# Reading an antibody interface on a Rhizobium DUF982 protein

The starting design is an antibody Fv that sits across helices and neighbouring loops of a DUF982 domain-containing protein from Rhizobium.

Target: MPNDAWDAPVNVSFPHLDRQIVSGPFEAMTCLTDRWPNMSGLKFLRARMACKAALDGRLPAHDARAVFIEAVDEAGGRTH

Starting design: VH: EVQLQQSGTVLARPGTSVKMSCKASGYTFTGYKMHWVKQRPGQGLEWIGSIRPANGQTNYKQKFKGKAKLTAVTSASTAYMEVNSLTNEDSAVYYCTRLMFTLYGNYWGQGTLVTVSA VL: DIQMTQTTSSLSASLGDRVTIGCRASQDADVFLNWYQQKPDGAVRLLIYYIKRLQSGVPSRFSGSGSGTHFSLTISNLEQEDIGTYFCHQRDVFLATFGSGTKLEIK

Binder residues carry H: (heavy chain) or L: (light chain) and are numbered sequentially along each chain; target residues have no prefix. All structures, and all verdicts on whether binding rises, falls or holds, are computed rather than measured.

The heavy chain hydrogen-bonds to Asp18, Asp34 and Arg35. The light chain gathers aromatic rings around Phe26 and forms salt bridges with Asp4, Asp34 and Lys52. Each mutant is built on the running best and compared with it, and its edits are kept only if it does better.

## Mutant 1

Do H:K33Y, L:V31K and L:F32E improve, impair or maintain binding?

Prediction: They likely impair it.

L:Phe32 originally rests against Phe26, Met29, Thr30 and Thr33, while the other two positions only graze the target. Replacing that ring with a charge may cost useful packing, but the mutant cannot be placed reliably, so its contacts are unknown.

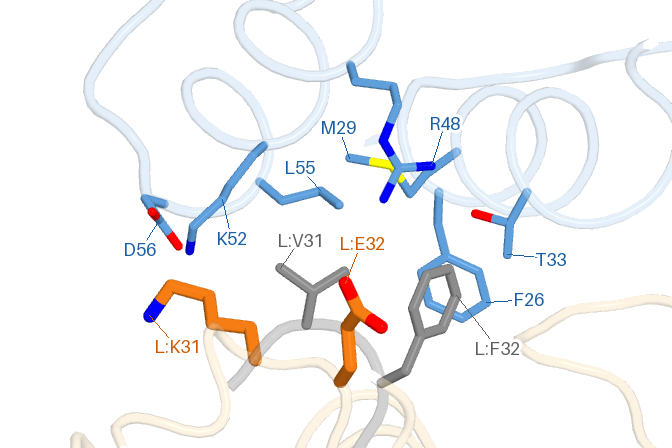
L:F32E and L:V31K overlaid on the earlier pose near Phe26, Lys52 and Asp56, with old side chains gray, new ones orange and target residues blue. In every panel, a dashed line is a polar contact in that particular model; some don't hold up in repeat predictions, and the text doesn't count them.

## Mutant 2

Suppose H:T28D and H:G31I are present. Is this a poorer binder?

Prediction: Yes, a poorer one.

H:Thr28 hydrogen-bonds to Asp18, and the H:Gly31 backbone to Arg35. No dependable pose emerges for the mutant. Aspartate plausibly repels Asp18, and branched isoleucine may crowd the space around glycine.

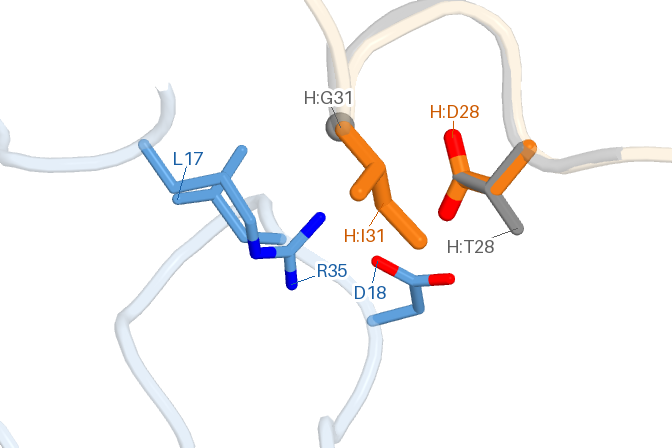
H:G31I and H:T28D overlaid on the earlier pose beside Leu17, Asp18 and Arg35.

## Mutant 3

Could L:R53H and L:R91Y give a tighter hold?

Prediction: No, the hold stays similar.

Salt bridges to Asp4 and Asp34 disappear. Instead, L:His53 touches Pro2, while L:Tyr91 lies against Thr33 and hydrogen-bonds to Asp34. That bond, with a new salt bridge from L:Asp92 to Arg48, may offset the losses.

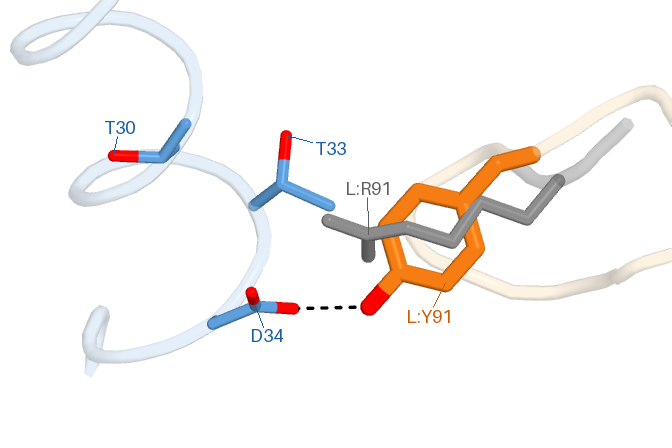
L:R91Y beside Thr30, Thr33 and Asp34.

## Mutant 4

Should L:D30K with L:Y50I count as a gain-of-binding mutant?

Prediction: No, it loses binding.

L:Asp30 pairs with Lys52, and L:Tyr50 contacts Phe26 and Leu55 while bonding to Asp56. The mutant's placement is uncertain, but lysine could repel Lys52, and isoleucine offers neither ring nor hydroxyl.

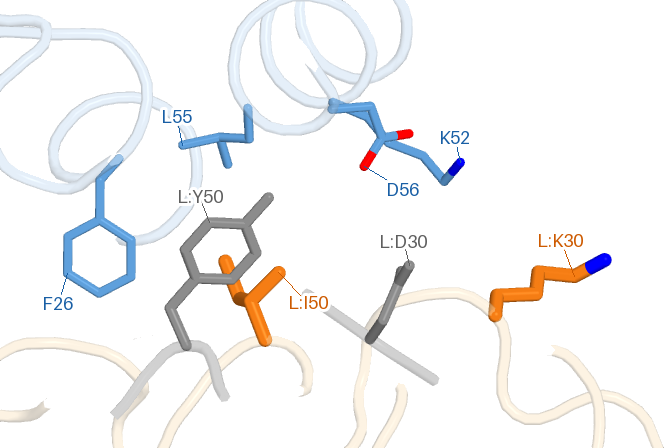
L:Y50I and L:D30K near Phe26, Lys52, Leu55 and Asp56.

## Mutant 5

What do H:T28S, H:T102S and L:D30G do to binding?

Prediction: They likely maintain it.

H:Ser28 preserves threonine's hydrogen bond to Asp18. H:Ser102 gives up only glancing contacts, and L:Gly30 drops the Lys52 salt bridge. Either that bridge matters little here, or new packing on Gln20 and Phe26 by other residues compensates.

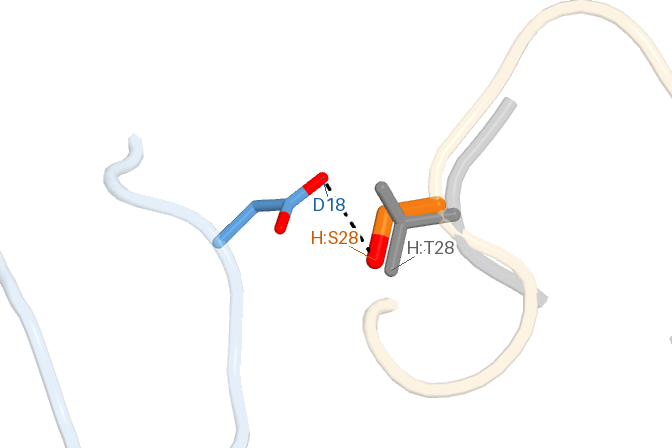
H:T28S beside Asp18.

## Mutant 6

With H:G31S and H:T102S, does the binder become poorer?

Prediction: No, it becomes better, and is the new running best.

H:Ser31 retains the backbone bond to Arg35 and adds a hydrogen bond to the Asp18 backbone. H:Ser102 settles against Phe26, which threonine only brushes. Since H:T102S also appears in neutral mutant 5, the added bond is the likelier explanation, though neither edit is isolated.

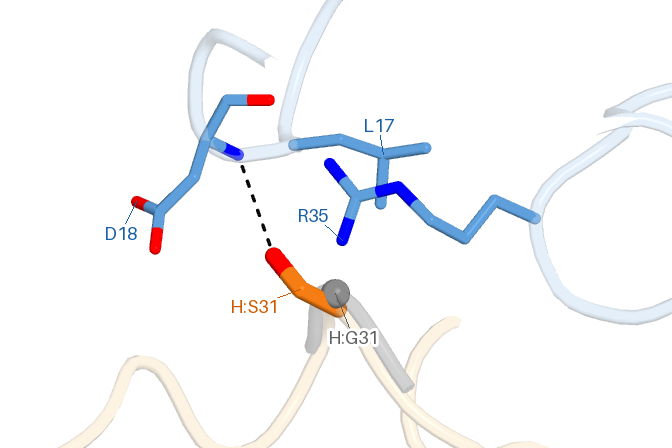
H:G31S among Leu17, Asp18 and Arg35.

## Mutant 7

Could H:T28S and H:R52L tighten the hold?

Prediction: Yes, it tightens, and both edits carry forward.

H:Ser28 again keeps the Asp18 bond. H:Leu52 loses arginine's bond to the Asp34 backbone and only skims Asp34, Trp36 and Pro37. However, H:Lys33 now bonds to the backbones of Thr33 and Asp34, so removing the long arginine may let the neighbouring binder loop seat more closely.

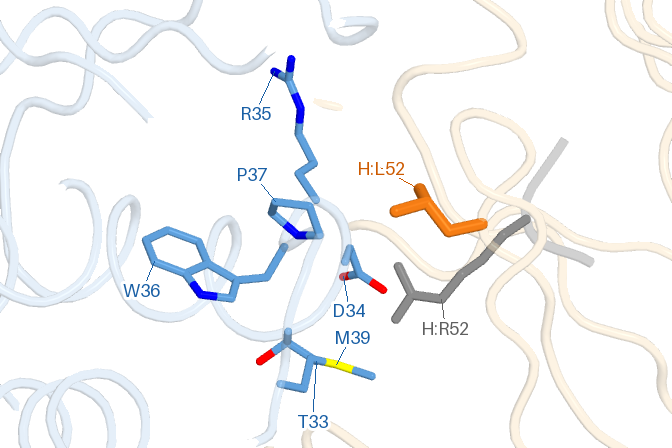
H:R52L near Asp34, Trp36 and Pro37.

## Mutant 8

Do H:Y104V, L:Y49R and L:R53Q amount to a gain in binding?

Prediction: No, to a loss.

H:Val104 loses tyrosine's bond to Gln20 and its packing against Thr30. Both light-chain positions nearly let go of Phe26, and L:Gln53 cannot keep the Asp4 salt bridge. Contacts gained elsewhere apparently fall short of replacing these.

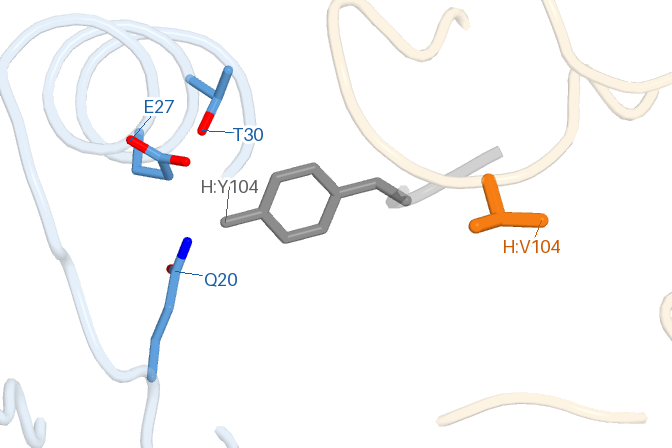
H:Y104V near Gln20, Glu27 and Thr30.

## Mutant 9

Do H:S31D and L:Y49N help binding, harm it or leave it alone?

Prediction: They likely harm it.

H:Asp31 keeps serine's bond to the Asp18 backbone and gains a salt bridge to Arg35, but brings its negative charge close to Asp18. L:Asn49 loses most of tyrosine's contact with Phe26, and H:Tyr104 releases Gln20 and Thr30. Repulsion and lost packing may outweigh the bridge.

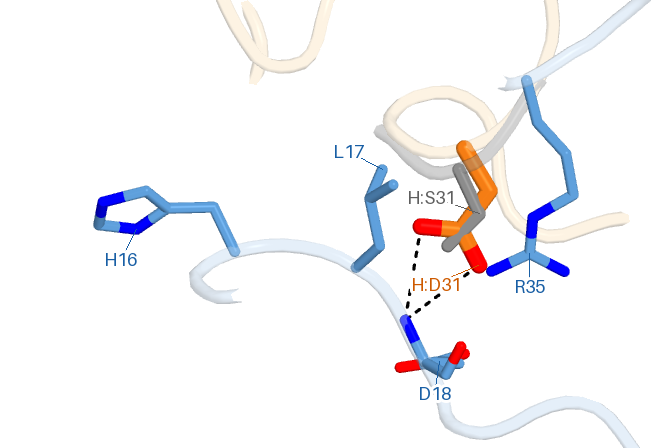
H:S31D beside Leu17, Asp18 and Arg35.

## Mutant 10

Suppose the binder carries H:N55S, H:M100L and L:R91E. Is it poorer for them?

Prediction: Yes, it is poorer.

L:Glu91 turns a salt bridge with Asp34 into an encounter between like charges, a probable penalty. H:Ser55 also loses asparagine's bond to the Pro37 backbone, and H:Leu100 scarcely reaches Asp34, which methionine rests against.

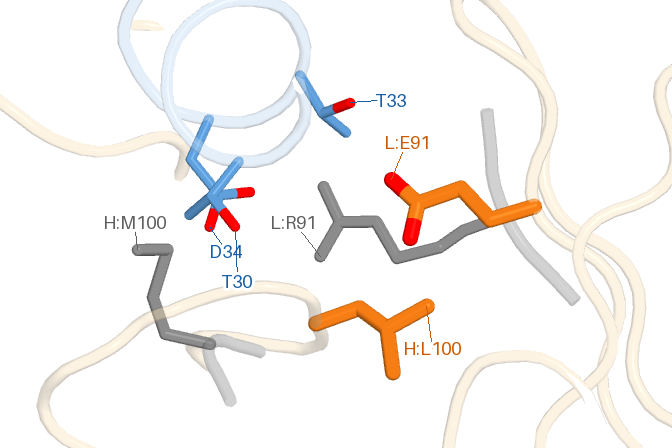
L:R91E and H:M100L near Thr30, Thr33 and Asp34.

## Mutant 11

Could H:K33Y, L:V31K and L:F32E give the running best a tighter hold?

Prediction: Yes, a tighter hold, so all three are kept.

H:Tyr33 retains lysine's contacts with Asp34 and Met39, and bonds to the backbone of Trp36 instead of Thr33. L:Lys31 forms a salt bridge to Asp56, where valine offers little. L:Glu32 pairs with Arg48 and Lys52, while H:Phe101 takes up packing on Met29 and Thr33, both vacated by L:Phe32.

These same edits fare worse in mutant 1. The heavy-chain edits adopted since then appear to change what the interface can accommodate.

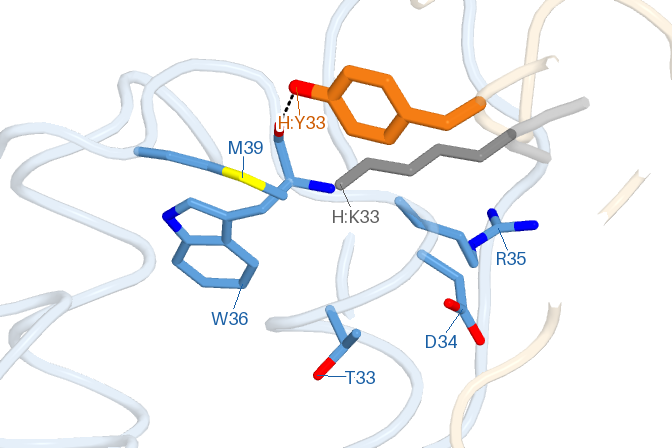
H:K33Y beside Asp34, Trp36 and Met39.

## Mutant 12

How do H:Y33S and L:Y50F affect binding?

Prediction: They likely impair it.

H:Ser33 keeps the backbone bond with Asp34 but loses Met39 and Trp36, presumably because it is too short. L:Phe50 preserves tyrosine's packing and adds Met29, while H:Phe101 loses contacts with Met29, Thr33 and Asp34. The heavy-chain losses look the likelier cause.

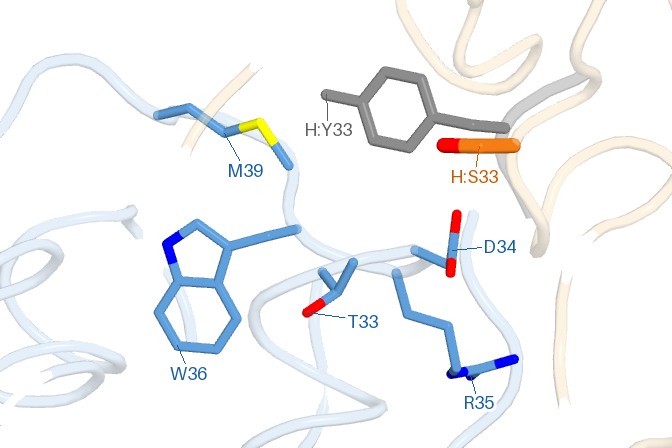
H:Y33S near Asp34, Trp36 and Met39.

## Mutant 13

Would H:S28K, H:L99W and L:R91T make a poorer binder?

Prediction: Yes, a far poorer one.

H:Lys28 trades a hydrogen bond for a salt bridge with Asp18, but L:Thr91 abandons the bridge to Asp34. H:Trp99, like leucine, hardly meets Asp34. Its bulk may disturb its own loop, where H:Met100 and H:Phe101 both lose packing.

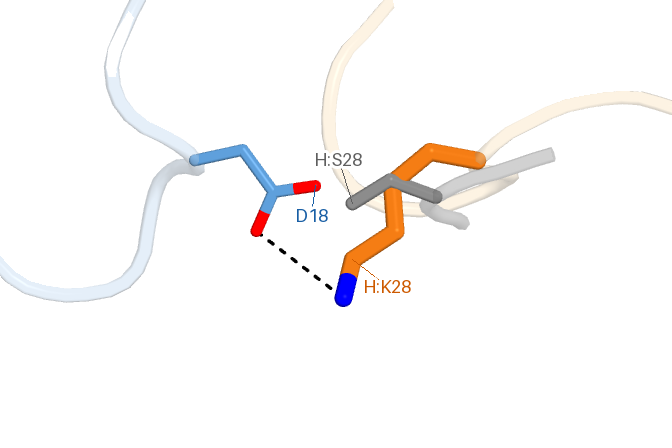
H:S28K beside Asp18.

## Mutant 14

Could H:N55K, L:Y49W and L:R91I strengthen the hold?

Prediction: No, the hold is much looser.

H:Lys55 touches Pro37 without asparagine's hydrogen bond, and L:Trp49 still lies against Phe26. L:Ile91 cannot replace arginine's salt bridge to Asp34. The lost polar partners may explain the drop, despite new bonds elsewhere.

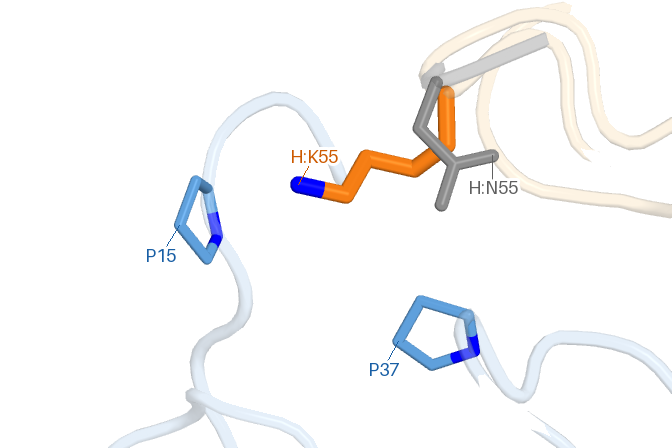
H:N55K near Pro15 and Pro37.

## Mutant 15

Is the combination of H:Y33L, H:L52G and L:Y50F a gain for binding?

Prediction: No, it is a large loss.

H:Leu33 still contacts Asp34 and Met39 but has no hydroxyl for the Trp36 backbone. H:Gly52 gives up leucine's packing against Pro37, and L:Phe50 exchanges Phe26 for Met29. Alongside mutant 12, this suggests H:Tyr33 matters, although both mutants also carry L:Y50F.

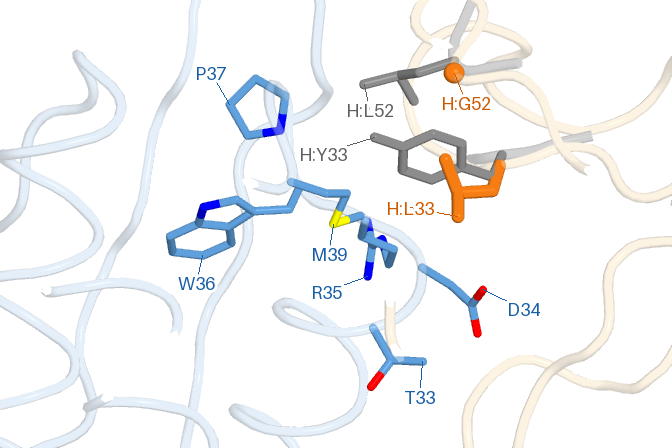
H:Y33L and H:L52G around Asp34, Trp36, Pro37 and Met39.

## Mutant 16

Do H:A54Q, H:L99H and H:M100K raise, lower or preserve binding?

Prediction: They likely lower it sharply.

In the running best, H:Ala54 nestles against His16 and Leu17, H:Met100 leans on Asp34, and H:Leu99 grazes it. Larger or charged replacements may fit poorly, but without a trustworthy pose, contacts cannot settle the cause.

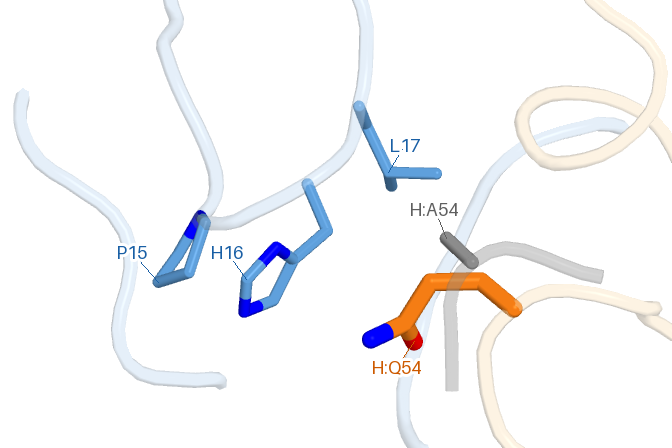
H:A54Q beside Pro15, His16 and Leu17.

## Mutant 17

Suppose H:S28E and L:R53Y are introduced. Does binding suffer?

Prediction: Yes, it does.

H:Glu28 touches Asp18 but loses serine's hydrogen bond, and L:Tyr53 moves from arginine's spot on Phe26 to Met1 and Pro2. As in mutant 2, an acid beside Asp18 may be unwelcome, and a chain end is often too mobile to offer much support.

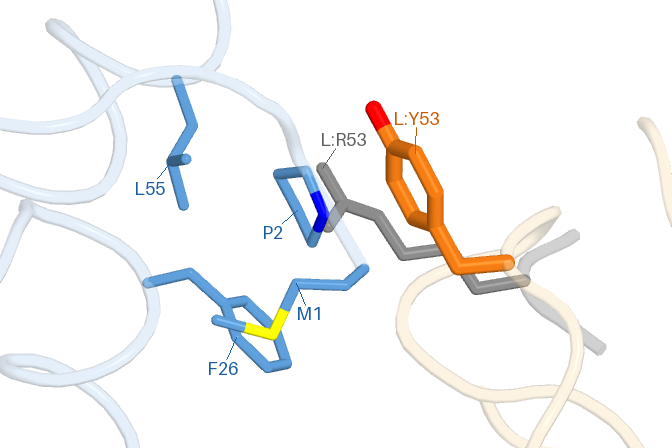
L:R53Y with Met1, Pro2, Phe26 and Leu55.

## Mutant 18

Could H:T30A, H:A54G and H:M100S give a firmer hold?

Prediction: Yes, a firmer one, and the edits are kept.

H:Ala30 loses threonine's bond to the His16 backbone, and H:Gly54 loses most of alanine's packing on His16 and Leu17. In exchange, H:Ser100 hydrogen-bonds to Asp34 where methionine merely rests against it, H:Tyr33 reaches Arg35, and H:Leu52 reaches Leu17. A hydroxyl probably suits Asp34 better, though no single edit can take the credit.

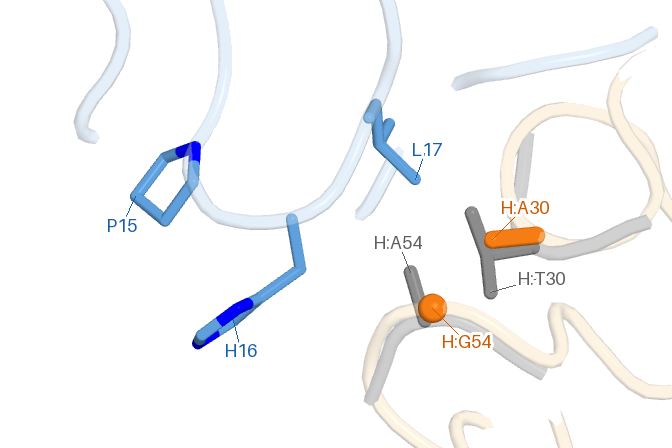
H:A54G and H:T30A near Pro15, His16 and Leu17.

## What this target wants

Mutant 18 is the overall best, with a confidently modelled interface and far better predicted binding than the start. It carries H:T28S, H:T30A, H:G31S, H:K33Y, H:R52L, H:A54G, H:M100S, H:T102S, L:V31K and L:F32E.

Final design: VH: EVQLQQSGTVLARPGTSVKMSCKASGYSFASYYMHWVKQRPGQGLEWIGSILPGNGQTNYKQKFKGKAKLTAVTSASTAYMEVNSLTNEDSAVYYCTRLSFSLYGNYWGQGTLVTVSA VL: DIQMTQTTSSLSASLGDRVTIGCRASQDADKELNWYQQKPDGAVRLLIYYIKRLQSGVPSRFSGSGSGTHFSLTISNLEQEDIGTYFCHQRDVFLATFGSGTKLEIK

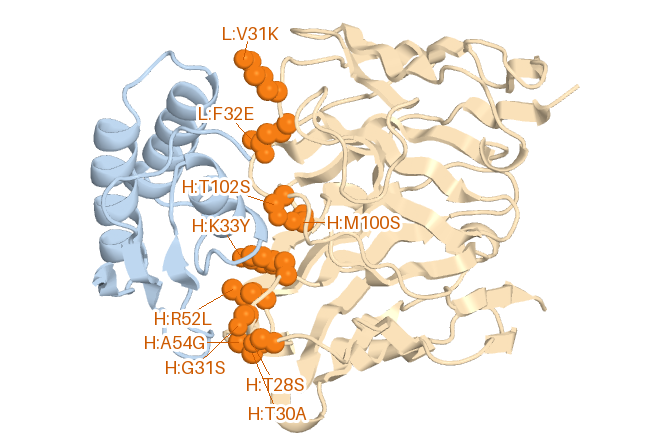
The final complex, with the target pale blue, the binder pale orange and side chains that differ from the start as orange spheres.

Because edits arrive in groups, preferences at single positions are inferences. Around Asp34 and the loop after it, the predictions favor hydrogen-bond donors: H:Tyr33, H:Asn55 and H:Ser100, with nonpolar H:Leu52 against Pro37. They also favor keeping L:Arg91, although its earlier bridge to Asp34 is not among the final contacts. Tyrosine seems tolerated there, while glutamate, threonine and isoleucine all accompany losses.

Beside Asp18, small hydroxyl side chains fare best, as in H:Ser28 and H:Ser31. The surface around Phe26 and Leu55 suits the rings of H:Phe101, L:Tyr49 and L:Tyr50, while Met39 takes nonpolar L:Val93 and L:Phe94. Along the charged helix, L:Asp30 and L:Glu32 meet Lys52, L:Glu32 also meets Arg48, and L:Lys31 meets Asp56.

The predictions disfavor acids next to Asp18 or Asp34, and replacing H:Tyr33, L:Tyr49 or L:Tyr50. They also caution against judging edits out of context: the set that installs H:Tyr33, L:Lys31 and L:Glu32 is favored only after the heavy-chain loops have changed.